Tuning a minibinder against a Leptospira DUF4180 protein

The target is a DUF4180 domain-containing protein from Leptospira: MIFEELDSEKGPISFLKEDDYIIQDKDSFFDLIYSASSDTIAVHSSHFPEHFFDLKTGFAGEIFQKITNYQKRFIVLGDYSNIPSKSFKDLIYETNKNGKVIFVETLAEAIRLLK

The starting design is a 69-residue minibinder: MFEGLSKKEKEKRYLQFVDVVEESGDPRLLEELQATYKEHGNNAEDAIRDFVQFVPIKLSEEIREFLEQ

Predicted structure:
Amino acid sequence: MIFEELDSEKGPISFLKEDDYIIQDKDSFFDLIYSASSDTIAVHSSHFPEHFFDLKTGFAGEIFQKITNYQKRFIVLGDYSNIPSKSFKDLIYETNKNGKVIFVETLAEAIRLLK
Amino acid sequence: MFEGLSKKEKEKRYLQFVDVVEESGDPRLLEELQATYKEHGNNAEDAIRDFVQFVPIKLSEEIREFLEQ
Repeated sequence: MIFEELDSEKGPISFLKEDDYIIQDKDSFFDLIYSASSDTIAVHSSHFPEHFFDLKTGFAGEIFQKITNYQKRFIVLGDYSNIPSKSFKDLIYETNKNGKVIFVETLAEAIRLLK
Repeated sequence: MFEGLSKKEKEKRYLQFVDVVEESGDPRLLEELQATYKEHGNNAEDAIRDFVQFVPIKLSEEIREFLEQ
């Protein structure tokens, strides 16, 4: 699995650069976490399937629980400016404030929000 | 318990162990494991060895079976 390893003022970040990897289920998420060298992992939103962004599937909640249990931080880079789902918009507002799971457009902004 | 494993493979075993402890259903045990891991500088073997001294007998059997794989 291909990562770009970055240093930041908030610690090292493993940025996933393998364009065709899909976080399809909990096992593929575990493999991602295991393969990363850093405790902070960044991906593009395209690495998640559509059902991740549909909160009623429960997949996002399962992933957030695993991140907490493994004591990791996670960054999902994407375009969130025109989110039609109010529930997802409210979710990312709360998770960004928490600073452990971050949904933003740029890595620089994500680093600013990391706690 | 982690004989012959690389540093990365030892971390994988720790994360699998986190899942085993979570499945026990007692969030106090998971919090204890996490605190012990940090206390030992993220050393999985030392953390798990220290943690298993405090588990209930039944949970100890499940953990023992995991560690003997």

The site is mostly helical. The target's Phe30, Tyr34 and Tyr70 offer aromatic surface, while its Lys66 and Asn69, with the loop residues Asp39 and Gln71, offer charges and hydrogen bonds. The binder meets them mainly with its first helix, helped by its second.

Every structure here is computed, and every outcome comes from comparing predicted interfaces, with nothing measured in a lab. Each trial mutates the parent sequence, meaning the best design so far, and is judged against it.

Trial 1, p.Glu22Arg, ranks far lower. In the binder's first helix, Glu22 forms a salt bridge with target Lys66 and a hydrogen bond with target Asn69. With arginine, the binder cannot be placed reliably, plausibly because a positive charge now faces the lysine.

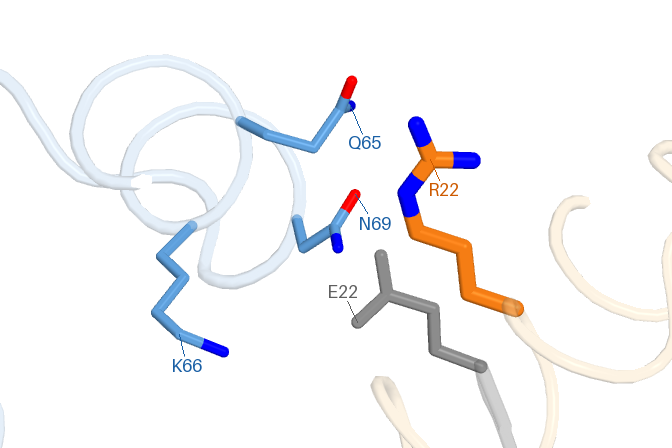
The p.Glu22Arg mutation, with the old side chain gray, the new one orange, and target Gln65, Lys66 and Asn69 blue. Throughout, dashed lines are the polar contacts of just the one model drawn; the text goes by what most predictions agree on, which may be fewer bonds.

Trial 2 combines p.Glu11Lys with p.Lys38Glu and is predicted to boost binding. Binder Glu11 pairs with target Lys72 but lies near the like charge of Asp39. Lysine swaps that for an unfavorable approach to Lys72, while hydrogen bonding to the target backbone at Ile33 and Ala36. In the binder's second helix, Glu38 gains a hydrogen bond to target Gln71, where Lys38 has no lasting partner. Binder Tyr14 and the backbone of Gln34 also bond to Gln71. This trial cannot divide the credit, and both mutations carry forward.

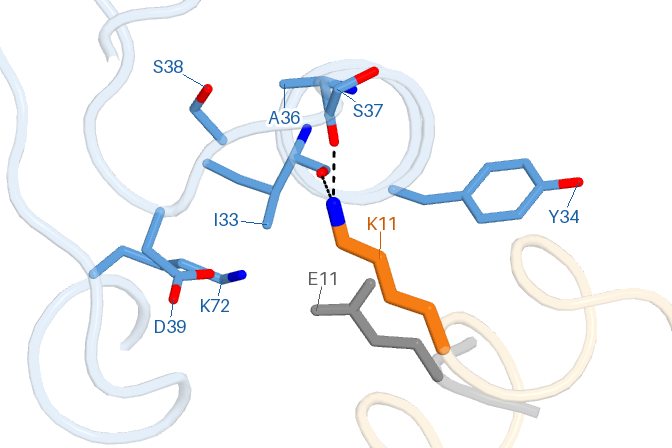
The p.Glu11Lys mutation beside target Ile33, Ala36, Asp39 and Lys72.

In trial 3, p.Asn42Arg ranks higher and joins the parent sequence. Asparagine in this binder loop only grazes target Asp39. The longer, positive arginine lies against it, forms a salt bridge and hydrogen bonds to the backbone of target Gln71. Reach and charge probably both help.

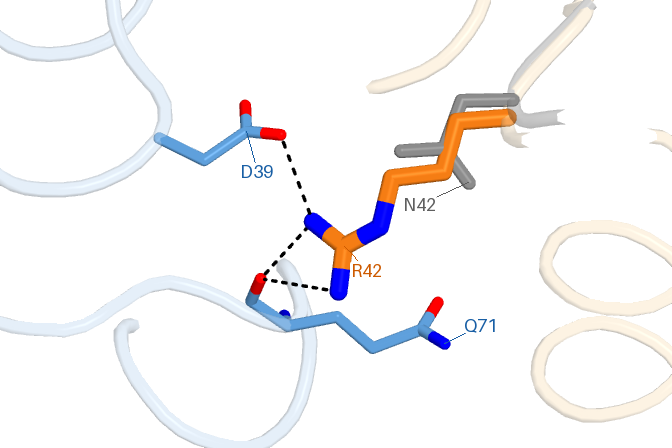
The p.Asn42Arg mutation with target Asp39 and Gln71.

Trial 4 makes p.Val55Asn, which is predicted to boost binding and is kept. Neither residue at this binder loop position keeps in touch with the target, so the contacts do not explain the gain.

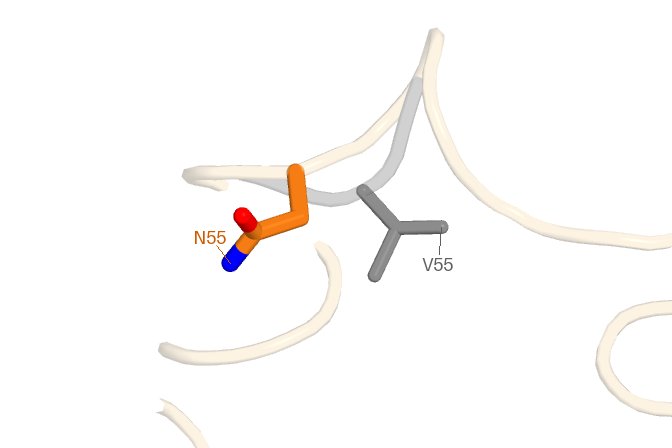
The p.Val55Asn mutation, with no target residue near enough to draw.

With p.Tyr14Lys, trial 5 ranks much lower. Tyr14, in the binder's first helix, only brushes target Gln71 in the parent sequence, and lysine finds no stable partner. Binder Leu15 gains contact with target Ile33, but binder Arg42 loses its salt bridge and hydrogen bond. The tyrosine may help position Arg42, or the added positive charge may push it away.

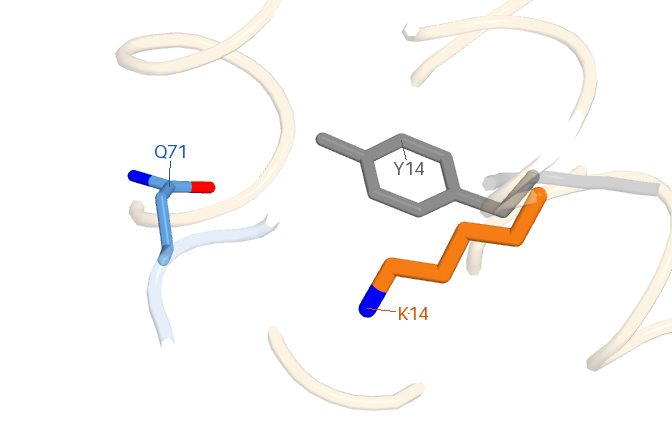
The p.Tyr14Lys mutation near target Gln71.

Trial 6, p.Ile57Gly, ranks higher and becomes the parent sequence. It removes a hydrophobic side chain from a binder loop and allows more backbone freedom. There is no persistent target contact before or after, so the reason for the gain is unclear.

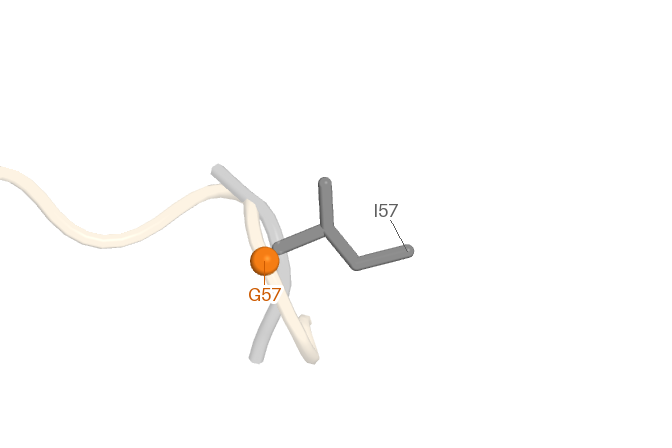
The p.Ile57Gly mutation, with no target residue within drawing range.

In trial 7, p.Arg42Ser is predicted to diminish binding. Short, neutral serine hardly reaches target Asp39, giving up arginine's salt bridge and its bond to the target backbone. Hydrogen bonds gained by binder Lys11 and Tyr14 apparently do not compensate.

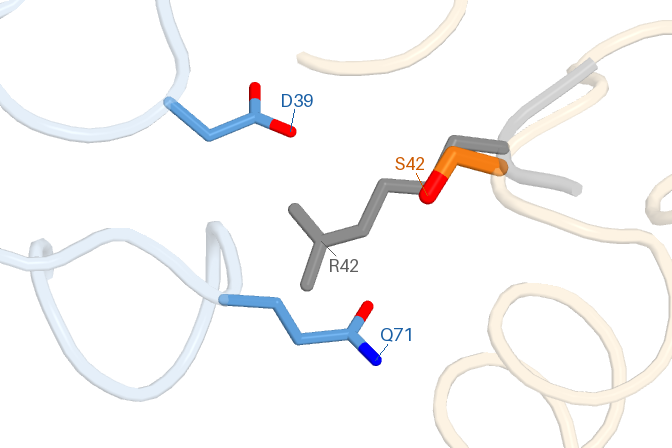
The p.Arg42Ser mutation with target Asp39 and Gln71.

Trial 8 introduces p.Gln34Arg and ranks lower. From the binder's second helix, Gln34 hydrogen bonds to the backbone of target Asn69 and rests against Gln71. Arginine still touches both and bonds to Asn69, but no longer to its backbone. That suggests the exact geometry of the bond matters.

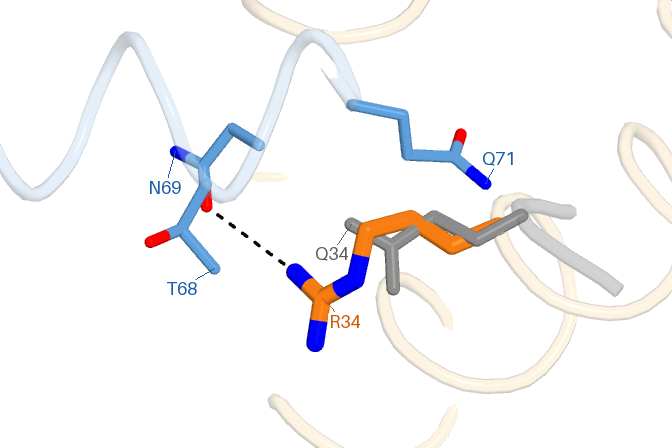
The p.Gln34Arg mutation beside target Thr68, Asn69 and Gln71.

The mutation in trial 9, p.Leu15Val, is predicted to diminish binding sharply. Leu15, in the binder's first helix, nestles among target Phe30, Tyr34 and Tyr70. The shorter valine loses Tyr34, and binder Lys12 and Gln16 come away from Phe30. Although binder Lys11 gains a bond to the backbone of target Ser37, the aromatic patch seems to need leucine's reach.

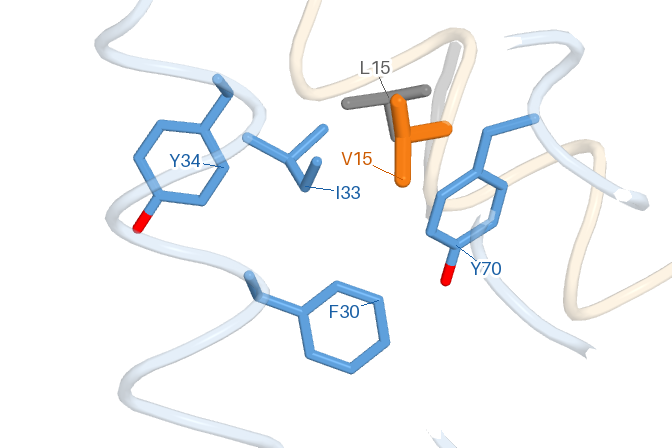
The p.Leu15Val mutation among target Phe30, Ile33, Tyr34 and Tyr70.

Trial 10, p.Arg42Asn, restores the starting residue and ranks lower. Asparagine hydrogen bonds to target Asp39 this time, but lacks the salt bridge and the bond to the target backbone at Gln71. Like serine, it points to the value of a long, positive side chain here.

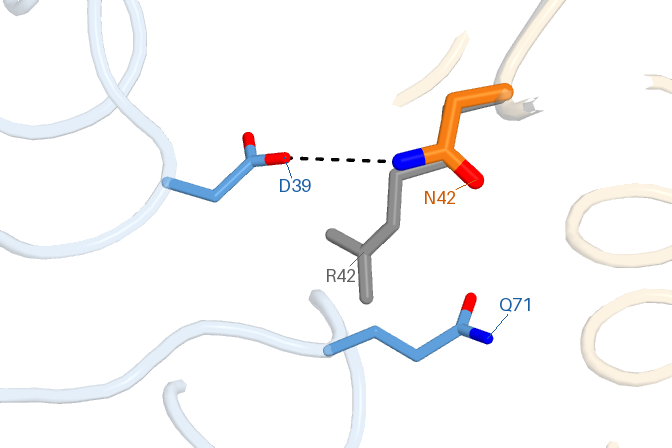
The p.Arg42Asn mutation with target Asp39 and Gln71.

Trial 11 pairs p.Leu15Ile with p.Asp19Ser and ranks far lower. In the parent sequence, Leu15 sits on the aromatic patch, while Asp19 forms a salt bridge with target Lys66 and both touches and hydrogen bonds to target Tyr70. The variant yields no trustworthy arrangement of the complex. Altered branching at 15, lost charge at 19, or both could be responsible.

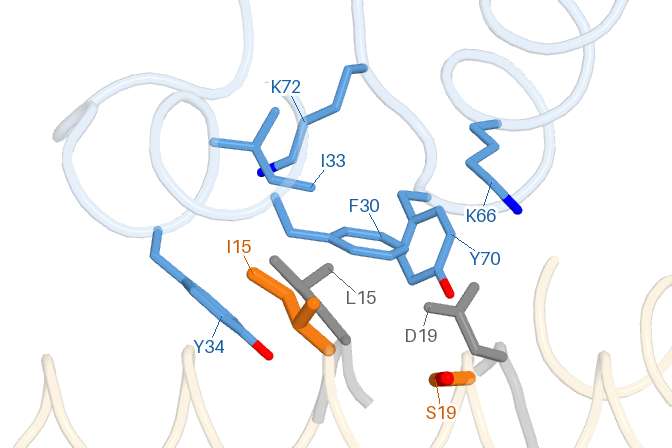
The p.Leu15Ile and p.Asp19Ser mutations near target Phe30, Tyr34, Lys66 and Tyr70.

In trial 12, p.Gln34Ser is predicted to diminish binding. The binder backbone still bonds to target Gln71, and binder Lys11 picks up a bond to the backbone of target Ile33. Serine, however, seems too short to lean on Gln71 or reach the backbone of target Asn69. Both replacements for Gln34 thus lose the same hydrogen bond.

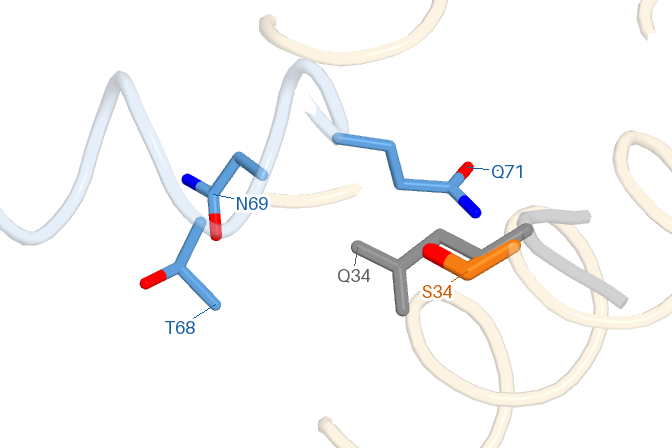
The p.Gln34Ser mutation beside target Thr68, Asn69 and Gln71.

Trial 13 makes p.Glu38Lys, and the design ranks lower. Glutamate can accept a hydrogen bond from the amide of target Gln71, whereas lysine only skims that residue. Because this undoes just one mutation from trial 2, it supports a contribution from binder Glu38 itself.

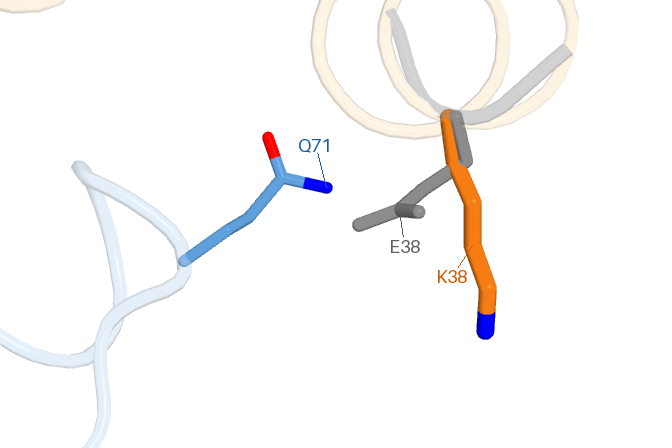
The p.Glu38Lys mutation near target Gln71.

Together, p.Lys11Val and p.Arg42Leu in trial 14 are predicted to diminish binding greatly. Binder Lys11 lies along target Tyr34 and bonds to the backbone of Ala36, while binder Arg42 engages target Asp39 and Gln71. Neither hydrophobic replacement holds a contact, probably because both are shorter and lack side-chain hydrogen bond donors. Their separate costs are unknown.

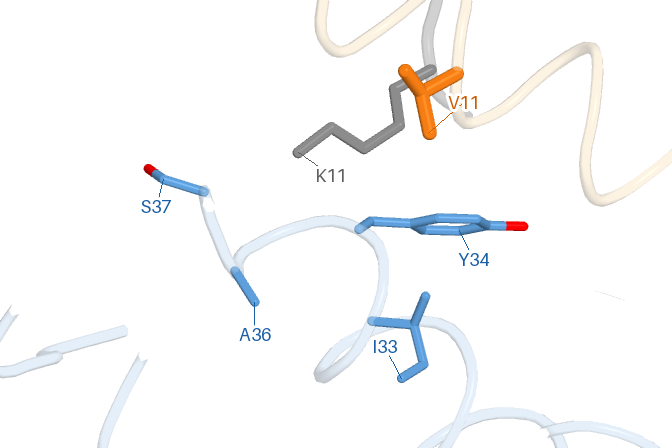
The p.Lys11Val mutation beside target Ile33, Tyr34, Ala36 and Ser37.

Trial 15, p.Lys8Met, ranks about level with the parent sequence and is not kept. Either side chain rests on target Tyr34 from the binder's first helix, suggesting that this contact depends on a flexible, largely nonpolar stalk more than on charge.

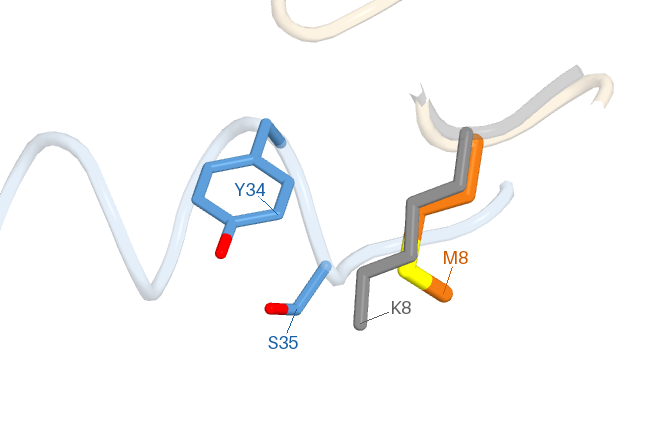
The p.Lys8Met mutation with target Tyr34 and Ser35.

Trial 16 combines p.Val18Met and p.Glu38Leu, and ranks much lower. In the parent sequence, Val18 fits against target Asn69 and Tyr70, and Glu38 bonds to target Gln71. No dependable placement emerges for the variant. Methionine may crowd the interface, and leucine cannot make glutamate's hydrogen bond, but the effects cannot be separated.

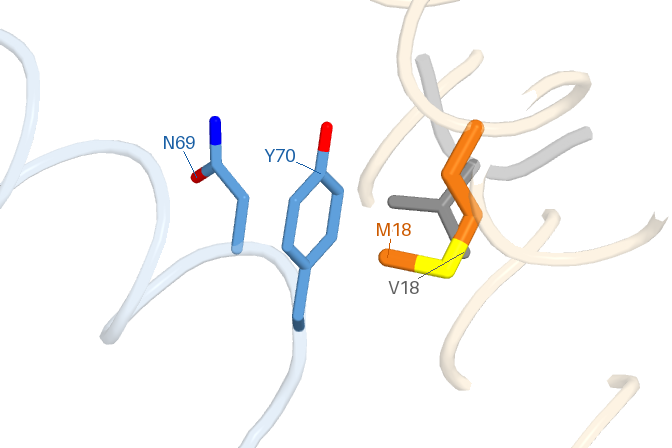
The p.Val18Met mutation against target Asn69 and Tyr70.

In trial 17, p.Lys12Phe with p.Gln16Val is predicted to diminish binding. Both first-helix positions still touch target Phe30, and position 12 also keeps target Tyr34. Binder Lys11 and Leu15 even add contacts with target Ile33, so the contacts leave this decline unexplained.

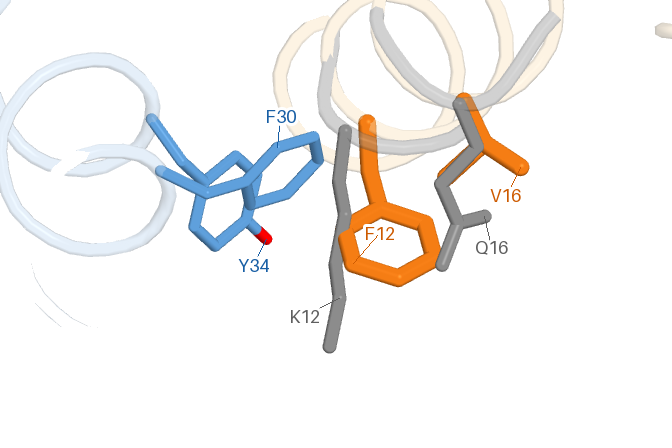
The p.Lys12Phe and p.Gln16Val mutations beside target Phe30 and Tyr34.

The best design of the series carries p.Glu11Lys, p.Lys38Glu, p.Asn42Arg, p.Val55Asn and p.Ile57Gly. It ranks far higher than the start, and its interface is predicted with confidence.

Its sequence is: MFEGLSKKEKKKRYLQFVDVVEESGDPRLLEELQATYEEHGRNAEDAIRDFVQFNPGKLSEEIREFLEQ

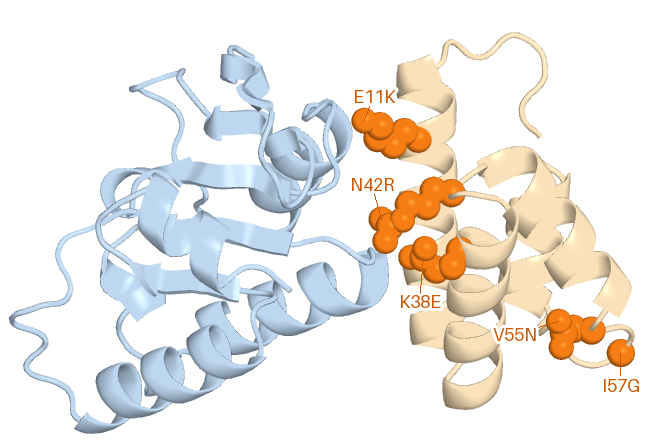
The whole final complex, with the target pale blue, the binder pale orange and the side chains that differ from the start as orange spheres.

The predictions favor a binder that covers the target's aromatic patch with Leu15 and a compact Val18, flanked by Lys12 and Gln16. Binder position 8 accepts lysine or methionine. Around this center, they favor acidic residues at 19 and 22 facing target Lys66, glutamine at 34 reaching the backbone of target Asn69, glutamate at 38 for target Gln71, and arginine at 42 for target Asp39. Binder Lys11 reaches the target backbone, though its effect is never isolated. Tyr14, Asn55 and Gly57 are also preferred in the binder, despite little or no direct contact.

The changes to avoid, by these predictions, are lysine at 14 or 38, arginine at 22 or 34, and shorter side chains at 15, 34 or 42. Extra hydrophobic surface is no shortcut either: every variant that trades a polar interface residue for a nonpolar one ranks level at best.